# Mutating an antibody Fv against a BON domain-containing protein from Planctomycetia

Target sequence: MSLITLESSRACQALRGSALPALRKLSLQETEAVVVINGRVSSYYLKQLAQEAVMPALDGRELQNQVAVVREPAMYQS

Starting Fv: VH: QVQLVESGGGLVQPGRSLRLSCAASGFTFSTSPMHWVRQVPGKGLEWVSGIYPYGGTTVYADFVKGRFTIARDNAKNSLFLQMNSLRAEDTALYYCAKEAGYYDYGNFGMDVWGQGTTVTVSS VL: AIQMTQSPSSLSASVGDRVTITCRTSQTSEGFLNWYQQKPGKAPKLLIYDANKLQSGVPSRFSGSGYGTDFTLTISSLQPEDFATYFCQQQYDLPWAFGQGTKVEIK

The predicted pose of the binder on its target:
């Protein structure tokens, strides 16, 4: 199954139209049967919000929320 | 050339209304989050409102309390702010700002600003 | 709403000095913290996004660091054109917020 371009799908637009940058940074892979959300967020709340943003655009497809929750990623020090 | 030009500012009495416009050019307006940010002369920046692409949400600062409405017209590359029930504390320079969208290589921040339009609310 | 506090409110420094400005948020903003420069009579200009990423066209003497609630903007060697006010801004949670600003004056 071919991946749908991010600009052309309702699911992609739902994610990219979010006010939250944490959601807009996530990646989306789609087939005719499945929508997969990937990426990293700092909380399960943000992971749930990503799912809620995409859910109305599933069009009968299965959702696989593969967003990883990473609580304290390494940051640069000055 | 990427550009934002605000208009519609002026002097108005408290309780009256004013509509600000922002004309955009040089970038894909329809995919960009857009914002209004205000600044009292000599003071800091205050976010007022944002509107997100793809029929996305409109969002407002708490002080707006339903008095302002943000809108966009993608066909005309235009952003608007309808300001009702104006108060003296709404006196400021109002900037139109473009937030970098996902298709702007992942930047997240207001990367293009206009020069602002002045709103003065006074008796 | 996330409260933003910058330190110091103003500072004076000489050309060539290393300048550090801090921004503290009242709750985590993760890495969703931007920095802007504003010169008198001009619109703000984005310098740093996502806490530590340099906007295109911004000189490499500017850098950002931090995660969570404590963030830093550094100018490694202050230049005469860096006279400006600097603002931090969080984009983690609504409503969006700016810090109160830090005015940098060159001696």
């Amino acid at each position: 199954m071919s991946l749908i371009t991010l600009e052309s799908s309702r699911a992609c637009q739902a994610l990219r139209g979010s006010a939250l940058p944490a959601l807009r940074k996530l990646s989306l892979q789609e087939t005719e049967a499945v929508v997969v959300i990937n990426g990293r967020v700092s909380s399960y709340y943000l992971k749930q919000l990503a799912q809620e943003a995409v859910m109305p655009a599933l069009d009968g497809r299965e959702l696989q929320n593969q967003v990883a929750v990473v609580r304290e990623p390494a940051m640069y020090q000055s | 050339q990427v550009q934002l030009v605000e208009s519609g500012g002026g002097l108005v009495q408290p309780g009256r209304s004013l509509r600000l416009s922002c004309a955009a050019s040089g970038f894909t307006f329809s995919t960009s989050p857009m914002h209004w940010v205000r600044q009292v002369p000599g003071k800091g920046l205050e976010w007022v409102s944002g509107i997100y692409p793809y029929g996305g949400t409109t969002v407002y600062a708490d002080f707006v309390k339903g008095r302002f409405t943000i809108a966009r017209d993608n066909a005309k590359n235009s952003l608007f702010l309808q300001m009702n029930s104006l108060r003296a504390e709404d006196t400021a320079l109002y900037y139109c700002a473009k937030e970098a969208g996902y298709y702007d290589y992942g930047n997240f921040g207001m990367d293009v600003w206009g020069q602002g339009t002045t709103v003065t609310v006074s008796s | 709403a996330i409260q933003m506090t910058q330190s110091p409110s103003s500072l004076s420094a000489s050309v060539g000095d290393r300048v550090t400005i801090t921004c503290r948020t009242s709750q985590t903003s993760e890495g969703f913290l931007n920095w802007y420069q504003q010169k008198p009579g001009k619109a703000p200009k984005l310098l740093i996004y996502d806490a530590n990423k340099l906007q295109s066209g911004v000189p490499s003497r500017f850098s950002g660091s931090g995660y969570g609630t404590d963030f830093t903007l550094t100018i490694s060697s202050l230049q005469p054109e860096d006279f400006a006010t600097y603002f931090c801004q969080q984009q983690y949670d609504l409503p969006w917020a700016f810090g109160q600003g830090t005015k940098v004056e060159i001696k």

The site on this BON domain-containing protein centred on a largely helical stretch from Gln13 to Lys25. Antibody residues carry the prefix H: (heavy chain) or L: (light chain), target residues carry none, and numbering is sequential along each chain.

In the starting design, H:Tyr52 and H:Tyr54 lay along Gln13, Arg16, Ser18 and Ala19, while H:Phe108, L:Phe32 and L:Trp96 gathered around Pro21. Salt bridges joined H:Glu99 to Arg24 and L:Asp50 to Lys25. Further out, CDR-H3 reached Leu6 and Glu7, and the light chain reached Ser42 and Pro73. Every structure and binding outcome described here was computed rather than measured.

## Step 1: H:Tyr102Ile

H:Tyr102Ile left predicted affinity about the same, so the starting design remained the incumbent, the best so far. This CDR-H3 tyrosine had touched Leu6 and Arg16, whereas isoleucine reached only Arg16. Neither the ring nor its contact with Leu6 seemed to contribute much.

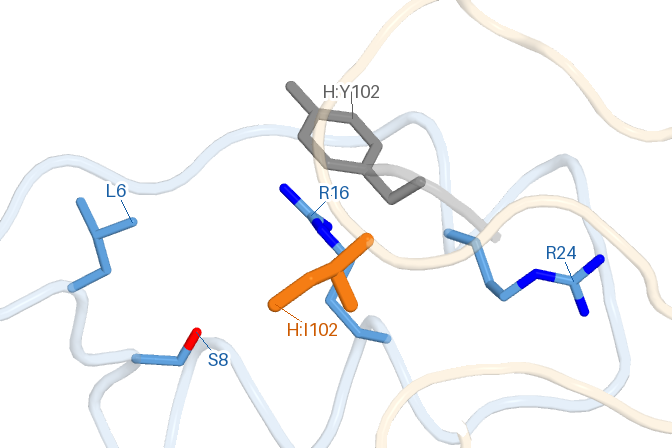
H:Tyr102Ile near Leu6 and Arg16, with the old side chain in gray, the new one in orange and target residues in blue. Throughout, dashed lines are the polar contacts of just the one model drawn; the description keeps to bonds found in a majority of the models.

## Step 2: H:Tyr105Phe/H:Phe108Ile

The CDR-H3 pair H:Tyr105Phe/H:Phe108Ile was predicted to bind more tightly and became the incumbent. Neither ring at H:105 made a lasting target contact. At H:108, isoleucine kept phenylalanine's contact with Pro21 but lost that with Lys25, and the framework residue L:Tyr67 gained Tyr76. These contacts did not clearly explain the gain, and neither mutation could be credited alone.

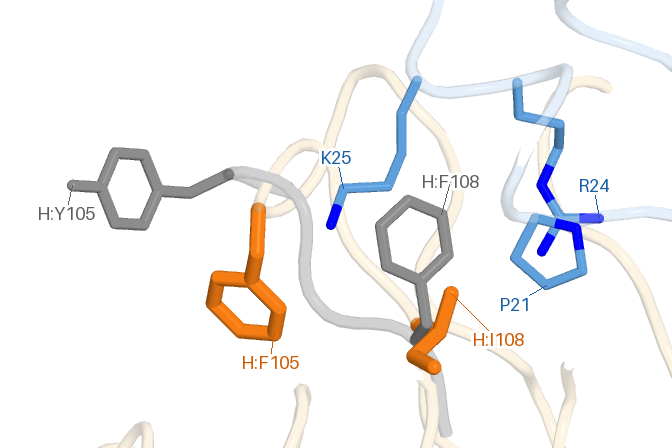
H:Tyr105Phe/H:Phe108Ile with Pro21, Arg24 and Lys25.

## Step 3: H:Tyr52Leu/L:Gly31Tyr

Predicted affinity was lower with H:Tyr52Leu/L:Gly31Tyr, and the pair was dropped. In CDR-H2, leucine retained Ser18 and Ala19 and added Gly17, which neighbouring H:Pro53 lost. In CDR-L1, tyrosine reached Lys25, Pro73 and Tyr76 where glycine had had no stable partner, and CDR-L2 gained contacts with Met75 and Tyr76. The added contacts left the decline unexplained.

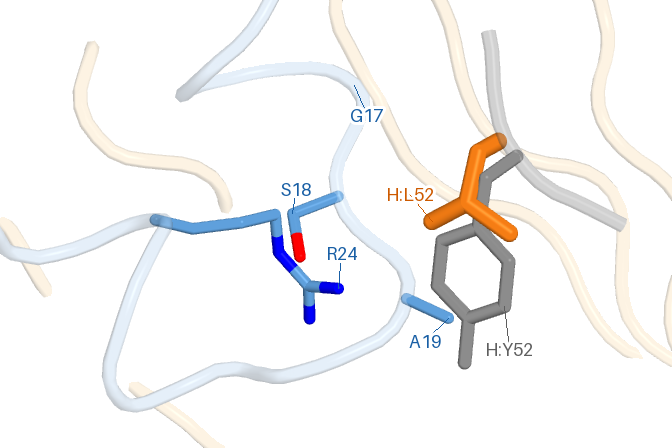
H:Tyr52Leu beside Gly17, Ser18, Ala19 and Arg24.

## Step 4: L:Gly31Tyr

On its own, L:Gly31Tyr was superior by the score and was carried forward. The new ring rested against Pro73 and Tyr76, and L:Asn52 also met Tyr76. Proline and tyrosine offer broad surfaces that suit an aromatic partner, which glycine could not supply. The comparison suggested that H:Leu52 had been the liability in step 3, at least in that background.

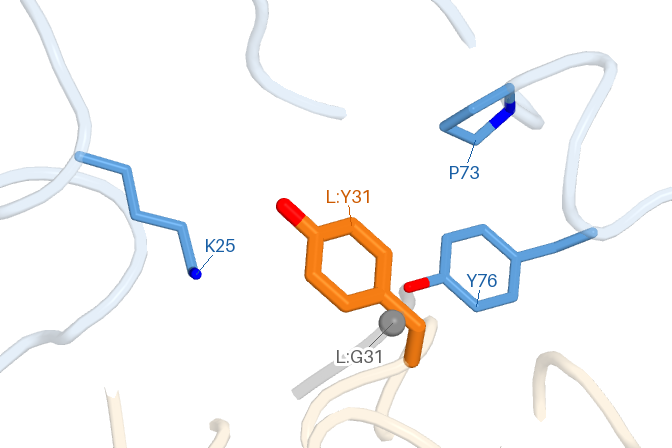
L:Gly31Tyr with Lys25, Pro73 and Tyr76.

## Step 5: H:Tyr102Ile

Repeated on the new incumbent, H:Tyr102Ile made no appreciable difference to predicted affinity and was not kept. Tyrosine and isoleucine each leaned on Arg16, so an aliphatic side chain apparently served as well as a ring.

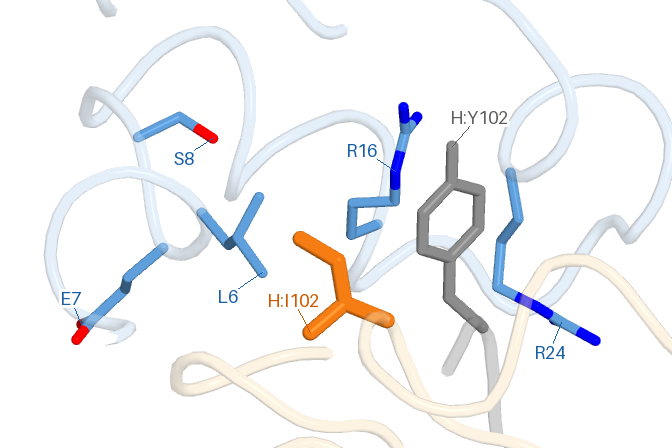
H:Tyr102Ile near Leu6, Glu7 and Arg16.

## Step 6: L:Gln91Tyr

The L:Gln91Tyr variant was expected to be a stronger binder and took over as incumbent. Glutamine in CDR-L3 had only grazed Pro21. Tyrosine lay against Pro21 and Lys25 and hydrogen-bonded to the lysine, a plausible match for a spot offering both nonpolar surface and a polar group.

Elsewhere, H:Phe105 gained Arg16 and Lys25, and H:Tyr102 gained Glu7. Packing was lost between H:Tyr52 and Ser18, L:Glu30 and Ser42, and L:Trp96 and Ala19.

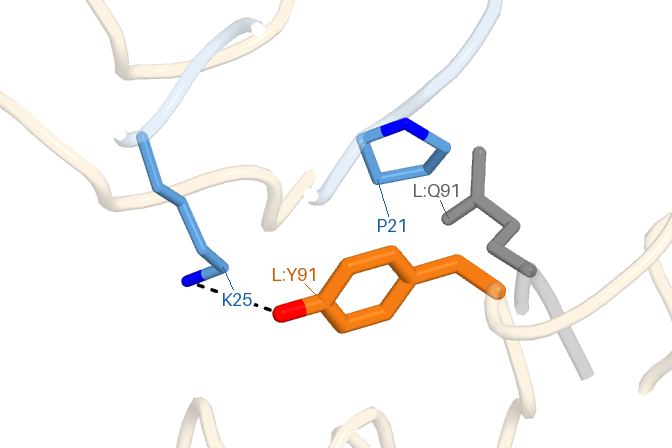
L:Gln91Tyr beside Pro21 and Lys25.

## Step 7: H:Tyr102Met

H:Tyr102Met was about level by the score, and the incumbent stayed. Methionine preserved tyrosine's packing against Glu7 but not its hydrogen bond, implying that this bond was worth little.

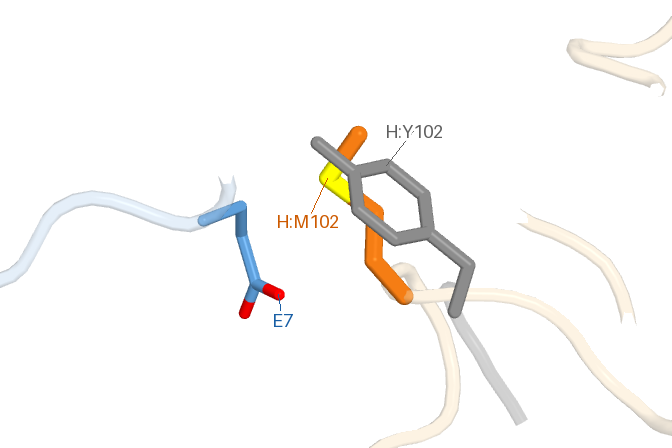
H:Tyr102Met next to Glu7.

## Step 8: H:Gly106Asn

With H:Gly106Asn, the Fv was predicted to bind more weakly, so glycine was retained. The backbone hydrogen bond from H:106 to Lys25 survived, but H:Phe105 lost Leu26 and Ser27, and H:Tyr52 lost Gly17. Glycine may have allowed a CDR-H3 shape that seated the neighbouring ring against the target.

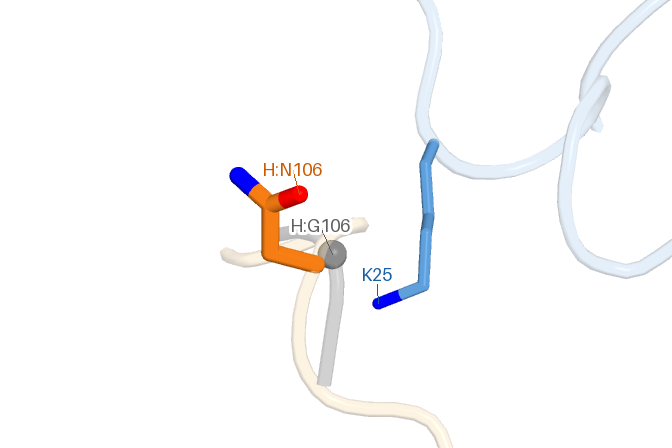
H:Gly106Asn next to Lys25.

## Step 9: H:Tyr52Ala

Predicted affinity was much lower after H:Tyr52Ala, which was discarded. Tyrosine had spanned Gly17, Ala19 and Arg24, while alanine reached only Gly17. A methyl group was probably too small to cover this patch of helix and loop.

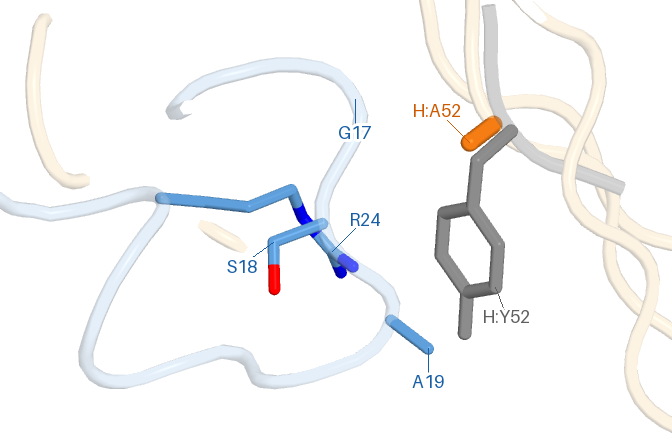
H:Tyr52Ala with Gly17, Ser18, Ala19 and Arg24.

## Step 10: H:Glu99Tyr

H:Glu99Tyr was far inferior by the score, leaving the incumbent in place. The CDR-H3 glutamate had formed a salt bridge with Arg24, which a bulky, neutral tyrosine could not reproduce. That loss was a likely cause, although the variant could not be placed reliably on the target and its contacts were unknown.

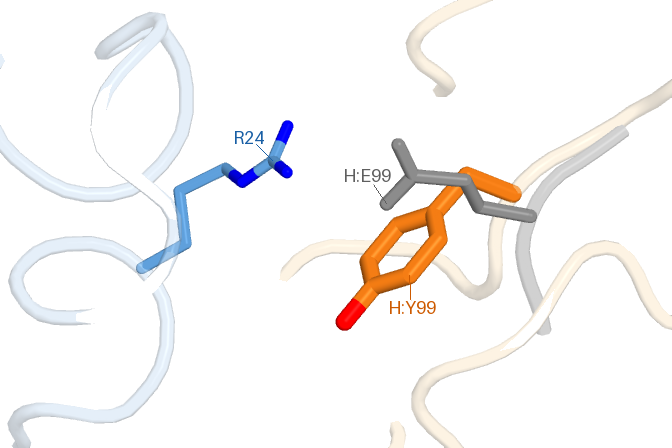
H:Glu99Tyr near Arg24, with the variant overlaid on the earlier design's pose.

## Step 11: H:Tyr102Phe/L:Asp50Tyr

The double mutant H:Tyr102Phe/L:Asp50Tyr was expected to be a much weaker binder and was set aside. Its binding geometry was uncertain. H:Tyr102 had hydrogen-bonded to Glu7, while L:Asp50 in CDR-L2 had made a salt bridge with Lys25 and a backbone hydrogen bond to Tyr76. Because the Glu7 bond had been dispensable in step 7, suspicion fell on the loss of aspartate, though this pair did not isolate it.

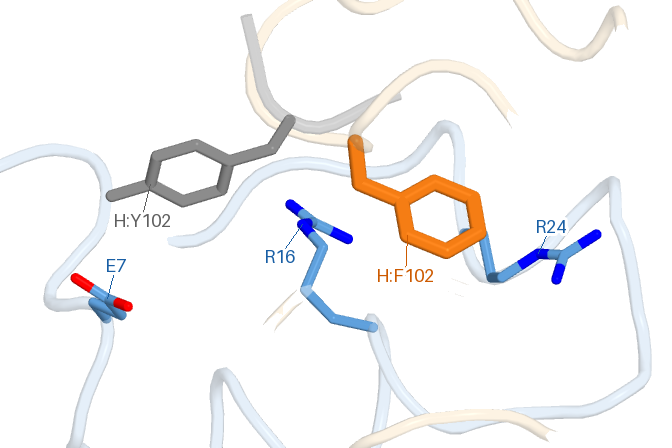
H:Tyr102Phe near Glu7, Arg16 and Arg24, with the variant superimposed on the earlier design's pose.

## Step 12: H:Thr28Met/H:Tyr52Leu

Predicted affinity was higher for H:Thr28Met/H:Tyr52Leu, and both mutations entered the incumbent. Neither residue at H:28, in CDR-H1, held a persistent target contact. Leucine kept tyrosine's contacts with Gly17, Ala19 and Arg24 and added Ser18, while H:Pro53 lost Gly17 and H:Tyr102 lost Glu7.

The same leucine had appeared costly in step 3. The difference might have come from H:Met28 or from the intervening arrival of L:Tyr91, and the contacts did not settle which.

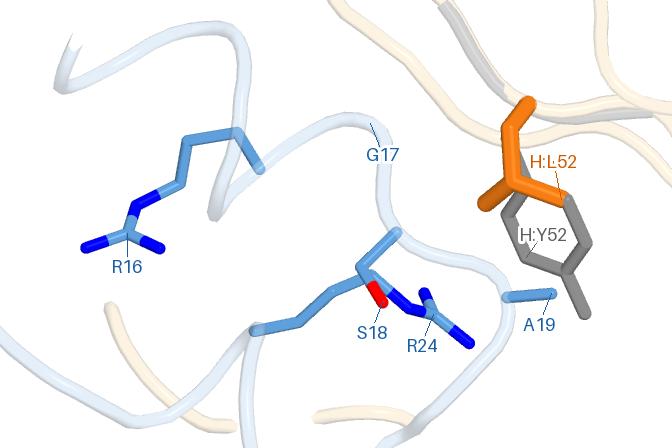
H:Tyr52Leu alongside Gly17, Ser18, Ala19 and Arg24.

## Step 13: H:Tyr102Leu/L:Tyr31Trp

H:Tyr102Leu/L:Tyr31Trp was predicted to bind much more weakly and was not adopted. Leucine touched Leu6, where H:Tyr102 had by then had no regular partner. Tryptophan at L:31 met Arg40 and Ser42 instead of Lys25 and Tyr76. L:Phe32 lost Pro21, CDR-L2 lost its hydrogen bonds to Met75 and Tyr76, and L:Lys53 came close to the similarly charged Arg40. Given the earlier tolerance at H:102, the larger ring unsettling the light chain was the likelier explanation.

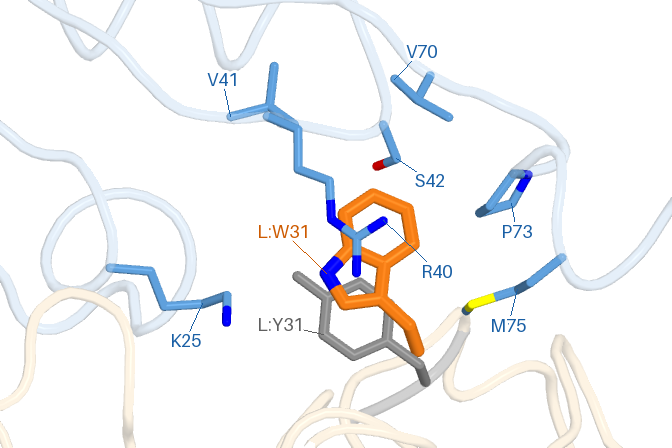
L:Tyr31Trp among Lys25, Arg40, Ser42 and Met75.

## Step 14: H:Leu52Asn/H:Tyr54Asp

By the score, H:Leu52Asn/H:Tyr54Asp was far inferior, and the incumbent stood. Leucine had covered Gly17, Ser18, Ala19 and Arg24, and tyrosine had lain against Gln13 and Arg16. Asparagine merely brushed Gly17, and aspartate scarcely reached Gln13. Short polar side chains seemed unable to replace this CDR-H2 packing, though their separate costs were unknown.

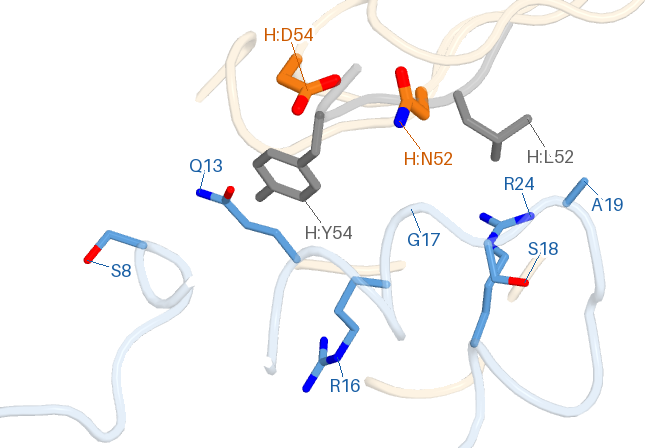
H:Leu52Asn/H:Tyr54Asp with Gln13, Arg16, Gly17, Ser18, Ala19 and Arg24.

## Step 15: L:Asp50Leu

L:Asp50Leu gave much lower predicted affinity and was rejected. Aspartate had paired with Lys25 and made a backbone hydrogen bond to Tyr76, but no dependable complex emerged for the variant. Leucine is similarly branched but uncharged, which pointed to a need for the carboxylate, in keeping with step 11.

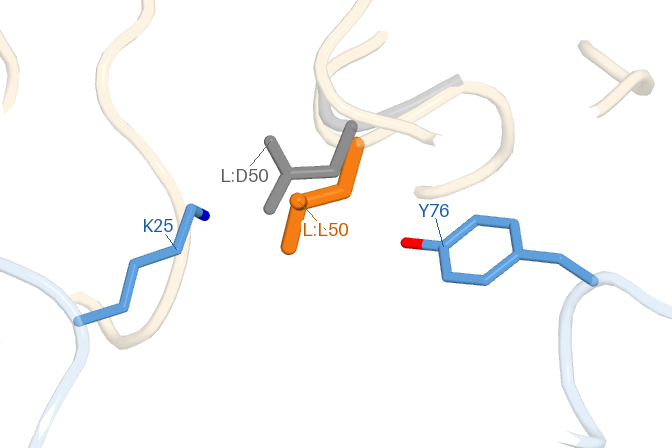
L:Asp50Leu near Lys25 and Tyr76, with the variant placed in the earlier design's pose.

## Step 16: H:Leu52Phe/L:Tyr91Ile

The Fv carrying H:Leu52Phe/L:Tyr91Ile was expected to be a far weaker binder, and neither mutation was kept. Phenylalanine touched the same residues as leucine, and H:Pro53 regained Gly17, while H:Ile108 lost Arg24. Isoleucine at L:91 only skimmed Pro21 and lost both the packing and the hydrogen bond with Lys25. The contacts implicated L:91, without clearing the phenylalanine.

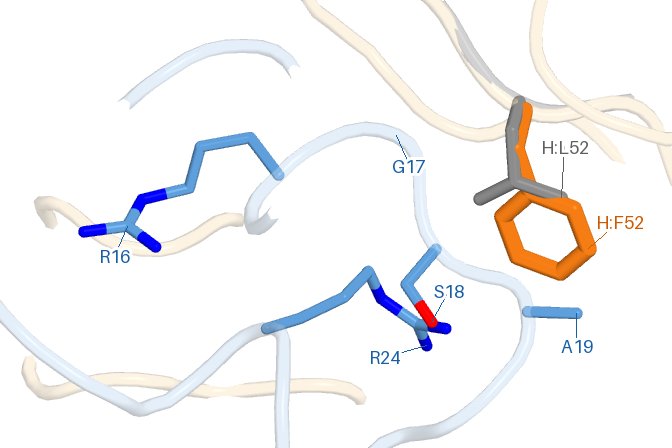
H:Leu52Phe beside Gly17, Ser18, Ala19 and Arg24.

## Step 17: H:Tyr103Met/L:Tyr91Asp

H:Tyr103Met/L:Tyr91Asp was predicted to bind far more weakly, so the incumbent was unchanged. The modelled complex was too uncertain to read. H:Tyr103 had made no consistent contact in the incumbent, whereas L:Tyr91 had engaged Pro21 and Lys25. Losing the latter ring was the more plausible cause, even with an acid introduced near the lysine.

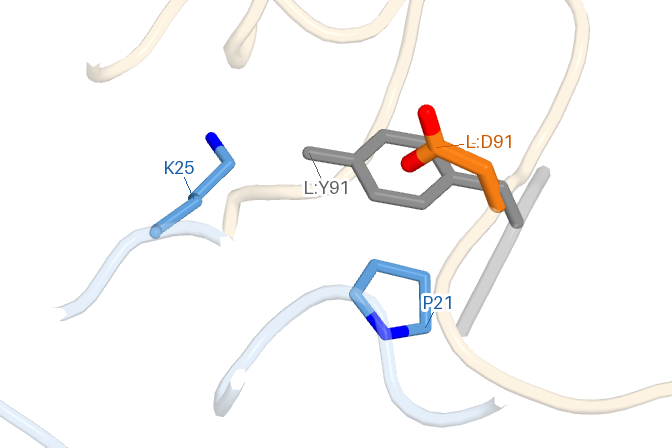
L:Tyr91Asp with Pro21 and Lys25.

## The final design

The incumbent from step 12 was the overall best, with a confidently modelled interface and much higher predicted affinity than the start. It carried H:Thr28Met/H:Tyr52Leu/H:Tyr105Phe/H:Phe108Ile and L:Gly31Tyr/L:Gln91Tyr.

Final Fv: VH: QVQLVESGGGLVQPGRSLRLSCAASGFMFSTSPMHWVRQVPGKGLEWVSGILPYGGTTVYADFVKGRFTIARDNAKNSLFLQMNSLRAEDTALYYCAKEAGYYDFGNIGMDVWGQGTTVTVSS VL: AIQMTQSPSSLSASVGDRVTITCRTSQTSEYFLNWYQQKPGKAPKLLIYDANKLQSGVPSRFSGSGYGTDFTLTISSLQPEDFATYFCQQYYDLPWAFGQGTKVEIK

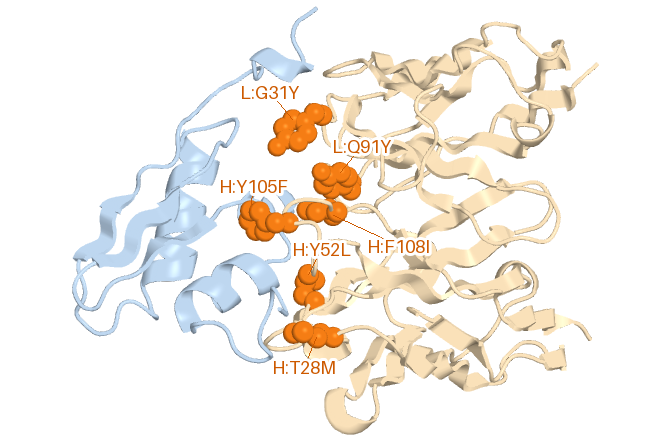
The whole final complex, with the target in pale blue, the Fv in pale orange and side chains that differ from the start as orange spheres.

## What the target wanted from a binder

The predictions favored an acidic partner for each of two adjacent basic residues: H:Glu99 for Arg24 and L:Asp50 for Lys25. Around these, they favored tyrosine at L:91 against Pro21 and Lys25, and tyrosine at L:31 spanning Lys25 and Tyr76. Each tyrosine raised predicted affinity as a single mutation.

In the heavy chain, they favored a sizeable hydrophobic residue at H:52, tyrosine or leucine depending on the background, with H:Tyr54 against Gln13 and Arg16. Glycine was preferred to asparagine at H:106, and H:Phe105 and H:Ile108 were supported only as a pair. H:102 accepted isoleucine or methionine with little effect.

The predictions argued against replacing either acid with a neutral, hydrophobic residue, and against shrinking H:52 to alanine. On the less direct evidence of paired mutations, they also disfavored short polar residues at H:52 and H:54, tryptophan at L:31, and isoleucine or aspartate at L:91.